Editing a nanobody against an Alicyclobacillaceae growth inhibitor

This site asked a binder to handle two kinds of chemistry at once. Leucines and aromatic rings, which favor burial, lay near lysines, arginines and polar loops, which need water or a suitable partner. The target was a growth inhibitor from Alicyclobacillaceae, possibly one domain of a larger protein.

Target sequence: MTYKAGEIVLTVFPFADLTSRKKRPVLIVSSEPLHRDRGEYIGLMITSHEVRDSWDIEVNDWRQASLLFPSVVRVSKVFGLEDANITRKLGRMTERDLVGVLECFRKALY

Starting nanobody: QVQLQESGGGLVQAGGSLRLSCAASGNIHTSSAMGWYRQAPGKEREFVAAIGQSEQPTYADSVKGRFTISRDNAKNTVYLQMNSLKPEDTAVYYCASTVSDYWGQGTQVTVSS

Computed backbone of the complex, before any changes:
Amino acid sequence: MTYKAGEIVLTVFPFADLTSRKKRPVLIVSSEPLHRDRGEYIGLMITSHEVRDSWDIEVNDWRQASLLFPSVVRVSKVFGLEDANITRKLGRMTERDLVGVLECFRKALY
Amino acid sequence: QVQLQESGGGLVQAGGSLRLSCAASGNIHTSSAMGWYRQAPGKEREFVAAIGQSEQPTYADSVKGRFTISRDNAKNTVYLQMNSLKPEDTAVYYCASTVSDYWGQGTQVTVSS
Repeated sequence: MTYKAGEIVLTVFPFADLTSRKKRPVLIVSSEPLHRDRGEYIGLMITSHEVRDSWDIEVNDWRQASLLFPSVVRVSKVFGLEDANITRKLGRMTERDLVGVLECFRKALY
Repeated sequence: QVQLQESGGGLVQAGGSLRLSCAASGNIHTSSAMGWYRQAPGKEREFVAAIGQSEQPTYADSVKGRFTISRDNAKNTVYLQMNSLKPEDTAVYYCASTVSDYWGQGTQVTVSS
């Protein structure tokens, strides 16, 4: 099974002590060929913090995306993920929100 | 593995106050968002309030200024202080967290006119 760009997944990250784990929603932004070839994804952090600056993009349609709470994408928090990091699919970002996130992410790269 | 237990509901007259509690068990961390939903009879479950990782609160428009969400990380507990209650606040109130796979049974709040 391959998650597509725009899908939101629940992920598991180790804490700094490596003995406990933290679950967090992540927006998949990587292409299907990356996963097919390497078993990997690239994702952006989703958090329930308020927007602090232009590098945080509000998820306007968070209910339609199946998020529990008002949420933002923090485009500077980039994660490399493997299948073992993903617990399940949570939902899918609407096209209008995804466009804004991807434009902001491109600006953060170069 | 993570369980949420709601308490503090009851019957109160309009204009009164109640404080709901949500005790979390299991591996809840301060970086997780927690909050409250409510469901009135015959209606869909609706968002009420959330408190994020930085403890910044967010409220539904219908409760702003009347409800206050807070968090005690040492006790893994989230509170909802409900003031100036109205009959339309009558519902079962559910605690929610991004790391919980379950809705609990909730706690009933009934506001009489």

None of these nanobodies was made or assayed, so all structures and effects on binding are computed predictions. Numbering is sequential along each chain and follows no antibody scheme.

In the starting model, binder framework residues Y37, F47 and W103 covered target W62 and the L68, F69 and P70 loop. CDR1 reached target F15, R21 and K22, CDR2 met target T47 to H49, and CDR3 touched target K23, F69 and R88. Each design was built on and compared with the baseline, the best design up to that point. Edits always name binder residues.

The first design was A50->G + P57->E, both in CDR2. A50 had rested against target F69, and P57 had grazed target E50. Predicted binding was reduced. G50 kept only a trace of the contact, E57 found no partner, and binder Y37 and F47 also left target F69. Losing a methyl group beside that ring may have loosened the packing, though the new acid could also have contributed.

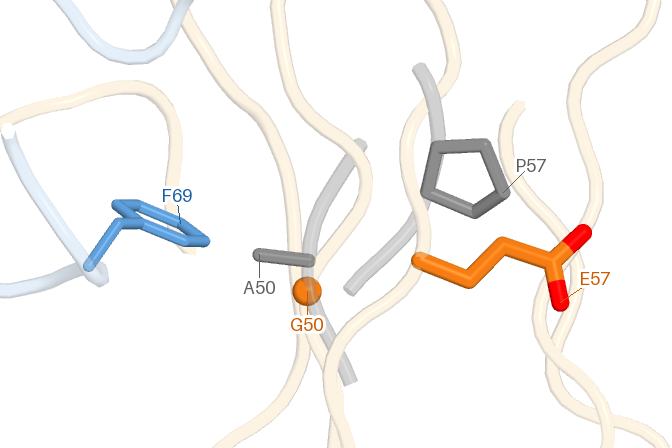
A50->G + P57->E with target F69; in the close-ups, old side chains are gray, new ones orange and target residues blue. Only one of the repeated predictions is pictured each time, with dashes for its possible hydrogen bonds; a bond that most other predictions lack is treated as absent in the text.

G35->D + G52->T replaced a CDR1 glycine that brushed target F69 and a CDR2 glycine that brushed target S48. The predicted effect was strongly negative, and the complex could no longer be modelled with confidence. Crowding was possible at either position, and an aspartate next to a phenyl ring would probably have been poorly solvated.

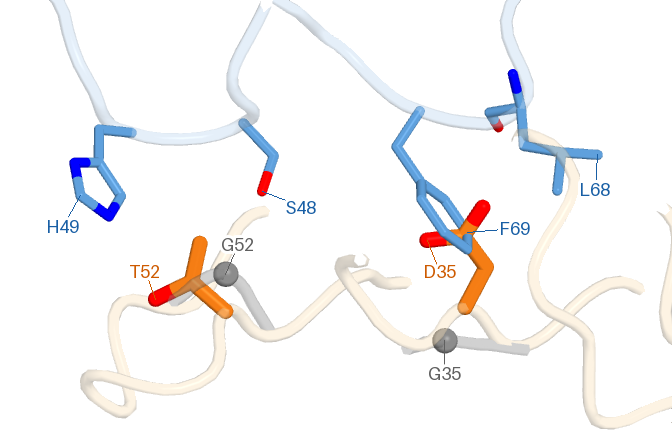
G35->D + G52->T laid onto the baseline pose, with target S48, H49, L68 and F69.

Next came N27->D + G35->E + Q53->I + T98->N. N27 in CDR1 had no lasting contact, G35 and CDR3 residue T98 lay by target F69, and Q53 in CDR2 hydrogen-bonded to target T47 and the S48 backbone while leaning on H49. The combination was predicted to be severely deleterious, with no reliable binding mode. As in the previous design, an acid at 35 was a suspect, but it was not isolated.

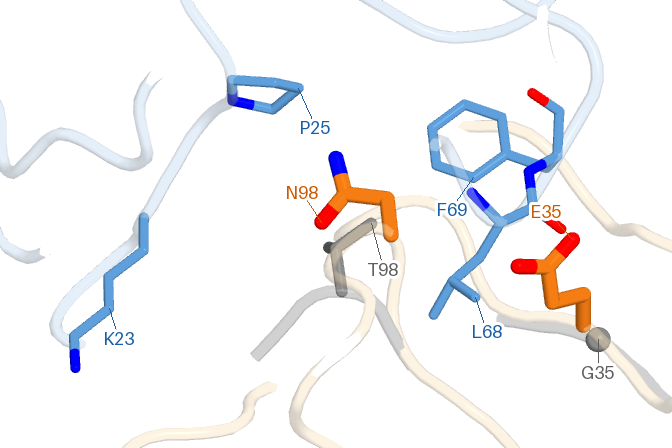
G35->E + T98->N with target K23, P25, L68 and F69.

S31->G removed a CDR1 side chain that lay against target K22 and hydrogen-bonded to it. Predicted binding was essentially unchanged. G31 only skimmed target K22 and K23, while binder I28 gained contact with target K23 and binder T98 with target P25. The hydrogen bond was apparently dispensable, or offset by the new packing. The edit was not kept.

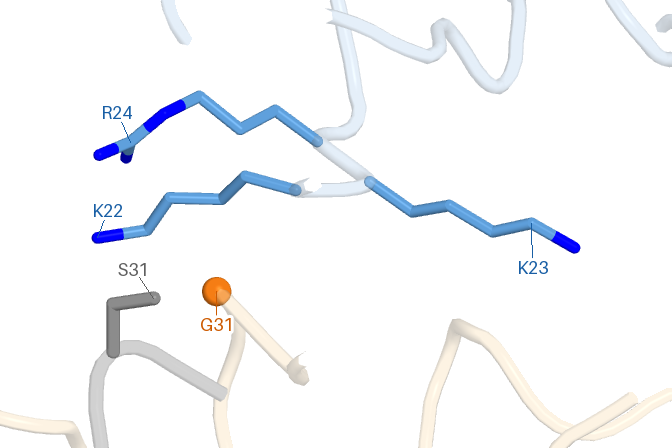
S31->G with target K22, K23 and R24.

Q53->S shortened the residue that engaged target T47, S48 and H49. This was predicted to be neutral, and the baseline stood. Serine lost the hydrogen bonds and scarcely reached target H49, suggesting that the glutamine's bonds had been worth little more than those it could make with water.

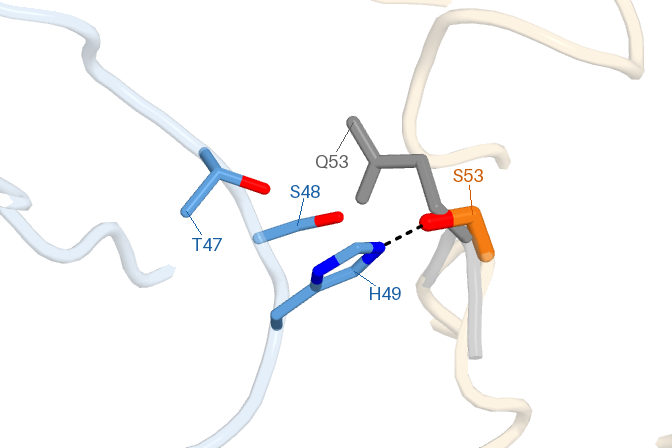
Q53->S with target T47, S48 and H49.

In S31->I + D101->G, the serine bonded to target K22 was changed along with the CDR3 aspartate that formed a salt bridge with target R88. The modelled interaction got much weaker, leaving no trustworthy pose. Since glycine had been tolerated at 31, the bulk of isoleucine or the missing salt bridge was a likelier cause than loss of the serine.

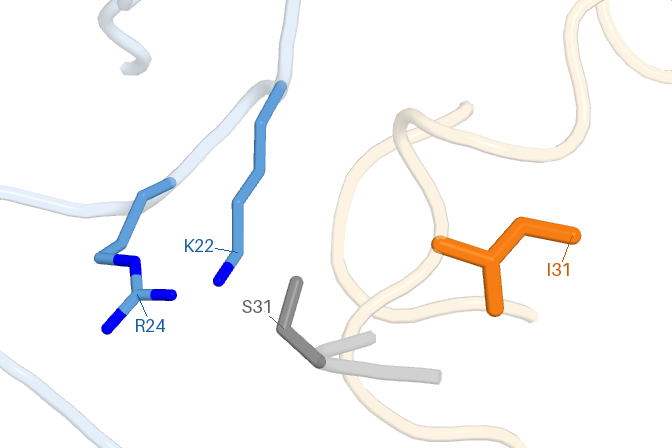
S31->I laid onto the baseline pose, with target K22 and R24.

S31->T + S97->G altered the same partner of target K22 and a CDR3 serine at the fringe of target L68 and F69. The pair was expected to reduce affinity. T31 held no stable contact, G97 stayed peripheral, and binder A96 and H29 lost target F69 and F15, respectively, although binder S100 gained target L68. Branching at 31 or extra flexibility at 97 may have unsettled the loops.

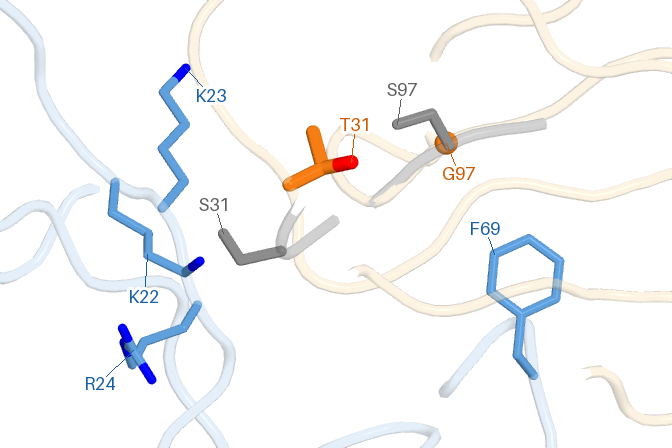
S31->T + S97->G with target K22, K23, R24 and F69.

S100->Y changed a CDR3 serine that had no consistent contact with the target. Predicted binding was greatly improved, and this became the baseline. The tyrosine settled against target L10, P25, L67, L68 and L90 and hydrogen-bonded to the L68 backbone. The pose shifted: binder F47 gained target R63 and binder S54 bonded to target E50, while binder Y37 and F47 left target F69. The gain most likely came from burying a large ring in a hydrophobic patch that serine had left unfilled.

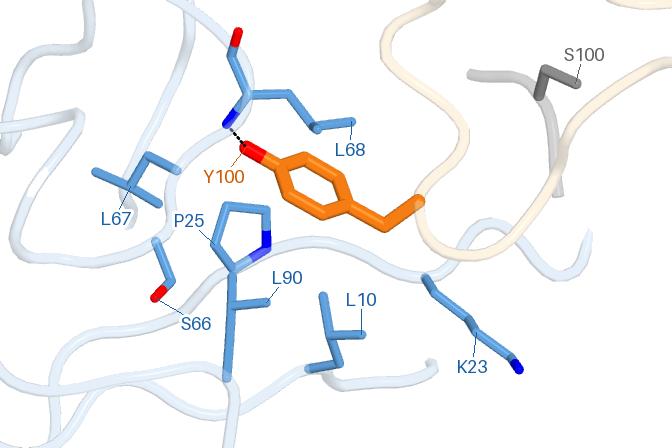
S100->Y with the earlier binder laid onto the new pose, showing target L10, K23, P25, S66, L67, L68 and L90.

A33->P + G52->N + Q56->K + V99->D spanned all three CDRs. A33 had packed against target F69, Q56 had brushed target E50, and G52 and V99 had no regular partners in this baseline. The set was predicted to be beneficial and was carried forward whole. P33 lay against target S48 and H49, N52 hydrogen-bonded to target E50, and K56 remained marginal. D99 met target K22 and bonded to the K23 backbone, and binder Y100 and D101 also gained contact with target K23. A better polar fit around the tyrosine was plausible, but no edit could be credited individually.

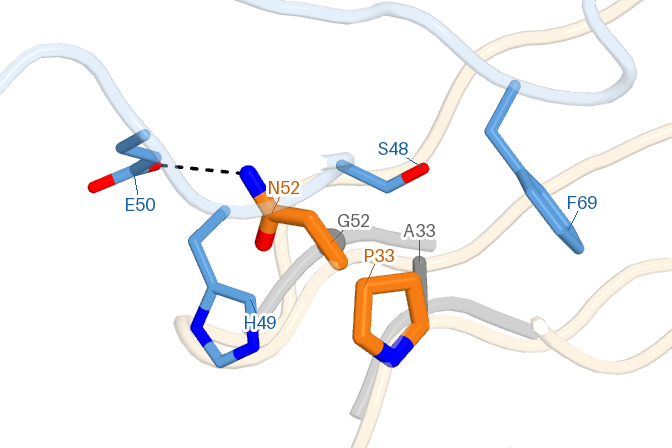
A33->P + G52->N with target S48, H49, E50 and F69.

T58->N + Y100->D changed a CDR2 threonine resting on target P70 and the tyrosine in the leucine-rich patch. The predicted effect was sharply negative, and no dependable complex emerged. Aspartate probably both gave up the ring's packing and brought a charge to a nonpolar surface; the share of N58 was unknown.

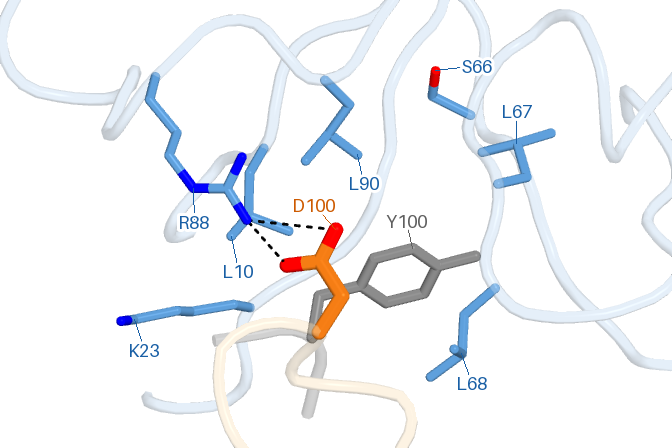
Y100->D with target L10, K23, S66, L67, L68, R88 and L90.

Q53->D + T98->D followed. By then Q53 only leaned on target H49, and T98 lightly touched target K23, R24 and F69. The modelled interaction got stronger, and both edits entered the baseline. D53 hydrogen-bonded to target H49 and the E50 backbone, while D98 formed a salt bridge with target K22 and packed against F69. These bonds seemed to outweigh small losses at binder N27 and N52. Each carboxylate had found a suitable donor, and either could have driven the gain.

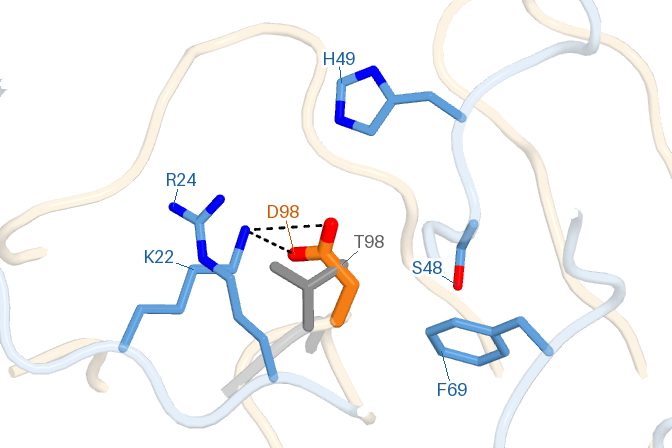
T98->D with target K22, R24, S48, H49 and F69.

D53->Y + S97->D replaced the aspartate bonded to target H49 and E50 and the serine bordering target L68 and F69. Predicted binding was reduced. Y53 made no lasting contact and D97 remained peripheral. Binder P33 moved from target H49 to F69, and binder S54 lost target E50. The polar loop apparently offered the ring nothing to replace the aspartate's bonds, and D97 may have added an unpaired charge.

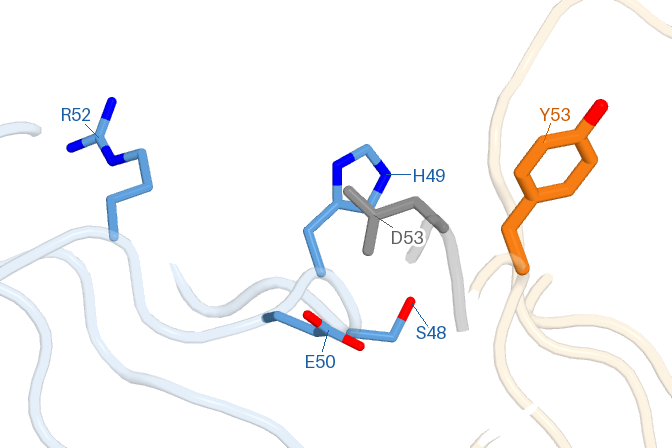
D53->Y with target S48, H49, E50 and R52.

Y100->S restored the starting residue in place of the ring lying on target L10, P25, L67, L68 and L90. It was predicted to be strongly deleterious. Serine held no contact, binder D98 lost its salt bridge with target K22, and binder D99 lost target K22 and K23. This single edit suggested that the tyrosine also held the neighboring acids in position.

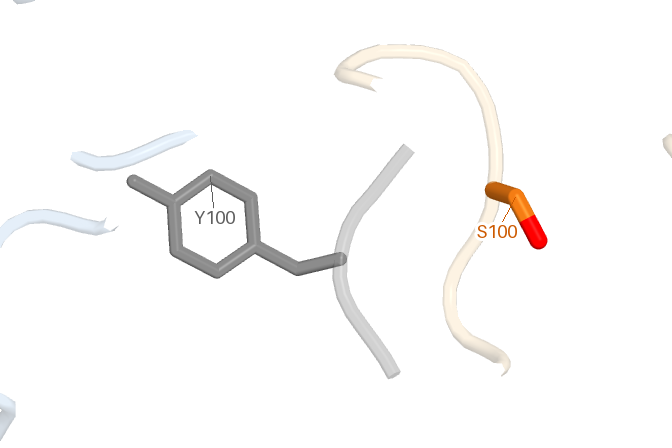
Y100->S, with the earlier binder laid onto the new pose.

S97->G + D98->L changed the serine near target L68 and F69 and the aspartate paired with target K22. This design was expected to reduce affinity greatly. L98 had no stable partner, even though the aspartate had touched target F69. G97 only grazed that ring, and binder D53 and S54 lost contacts with target E50. The missing salt bridge was a likely cause, although G97 had also appeared in an earlier design with weaker predicted binding.

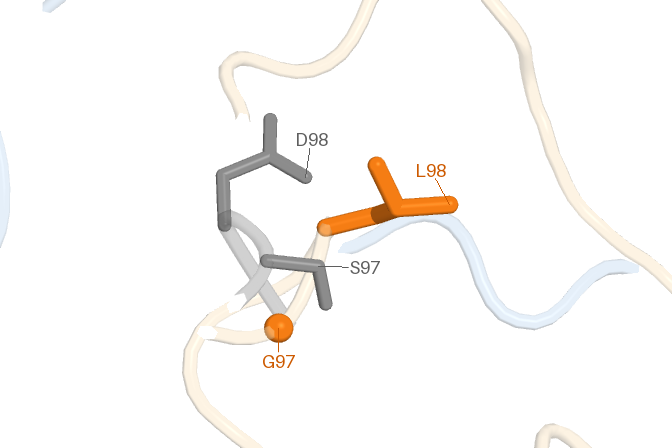
S97->G + D98->L, with the earlier binder laid onto the new pose.

K56->Q + D98->K altered a lysine at the edge of target E50 and, again, the partner of target K22. The modelled interaction got far weaker. Q56 was as marginal as the lysine had been, but K98 placed a positive charge near target K22, and binder N52 and D53 lost hydrogen bonds to target E50. Repulsion in place of a salt bridge was the most plausible explanation.

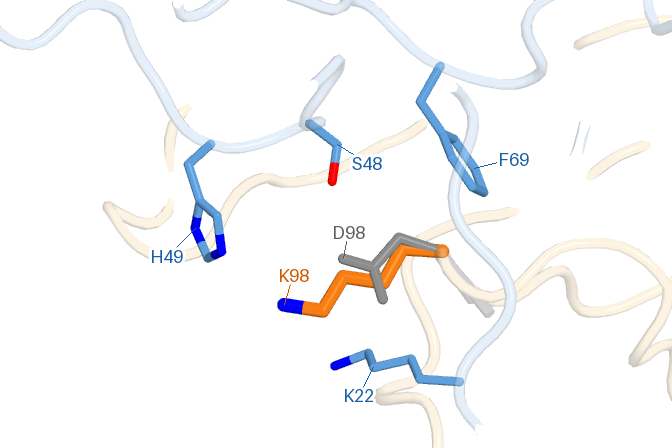
D98->K with target K22, S48, H49 and F69.

In N27->H + A50->V + S54->Q + Y100->F, the old residues had respectively brushed target T19 and S20, packed on target F69, touched target E50 and filled the hydrophobic patch. Predicted binding was greatly reduced. H27 had no partner, V50 touched target F69 and P70, and Q54 still met target E50. F100 kept the ring's packing but lacked the hydrogen bond to the target L68 backbone and the main-chain bond to target K23. The tyrosine hydroxyl may therefore have mattered, though crowding by V50 or another edit could also have been responsible.

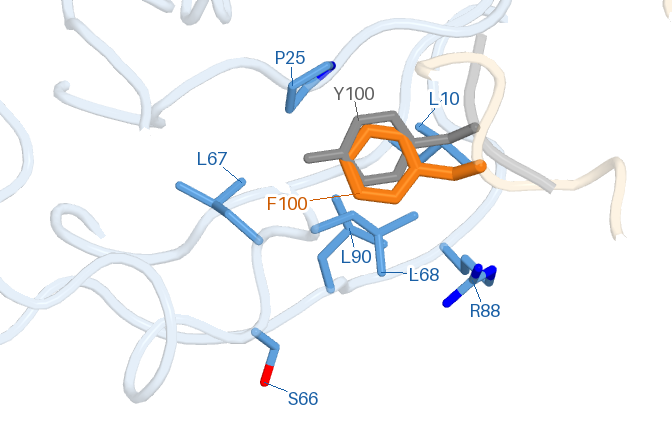
Y100->F with target L10, P25, S66, L67, L68, R88 and L90.

P33->T + T58->S changed the proline against target S48 and H49 and the threonine against target P70. The predicted effect was negative. T33 hydrogen-bonded to target S48 and touched F69, but S58 hardly reached target P70, and binder D53 and A96 lost their contacts with the target E50 backbone and F69, respectively. The new bond may not have repaid the loss of proline's rigidity or threonine's methyl group.

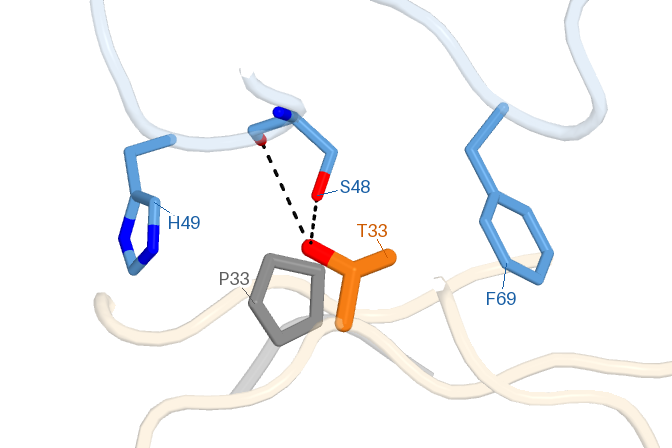
P33->T with target S48, H49 and F69.

The best design overall was the baseline reached with Q53->D + T98->D. Relative to the start it carried A33->P + G52->N + Q53->D + Q56->K + T98->D + V99->D + S100->Y, had a confidently modelled interface, and was expected to enhance affinity greatly.

Final nanobody: QVQLQESGGGLVQAGGSLRLSCAASGNIHTSSPMGWYRQAPGKEREFVAAINDSEKPTYADSVKGRFTISRDNAKNTVYLQMNSLKPEDTAVYYCASDDYDYWGQGTQVTVSS

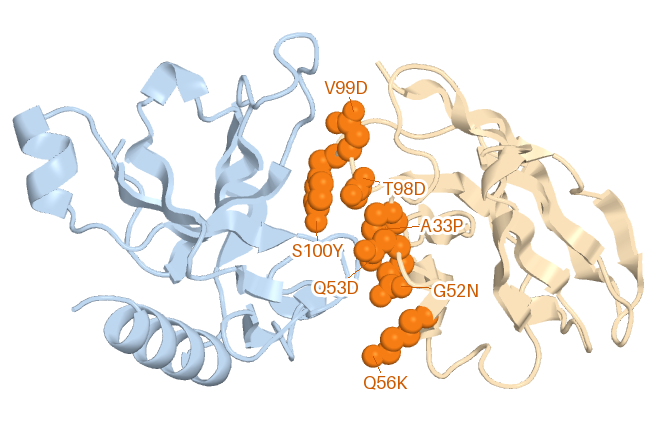
The final complex, with the target pale blue, the binder pale orange and side chains that differ from the start as orange spheres.

Above all, the predictions favored tyrosine at binder position 100, filling the patch of target L10, P25, L67, L68 and L90 and bonding to the L68 backbone. This was the only gain traced to a single edit. Around it they favored aspartates at binder 98, 99 and 101, facing target K22, K23 and R88. Target S48 to E50 was best matched by binder proline at 33 and compact polar residues at 52 to 54. Binder Y37, F47, A50, T58, A96 and W103 covered target W62, R63 and L68 to P70.

The predictions argued most clearly against serine at binder 100. With less certainty, because the edits came in groups, they also disfavored aspartate or phenylalanine there, lysine or leucine at 98, glycine at 101, acids at 35, branched residues at 31, tyrosine at 53, and replacing A50, T58 or S97.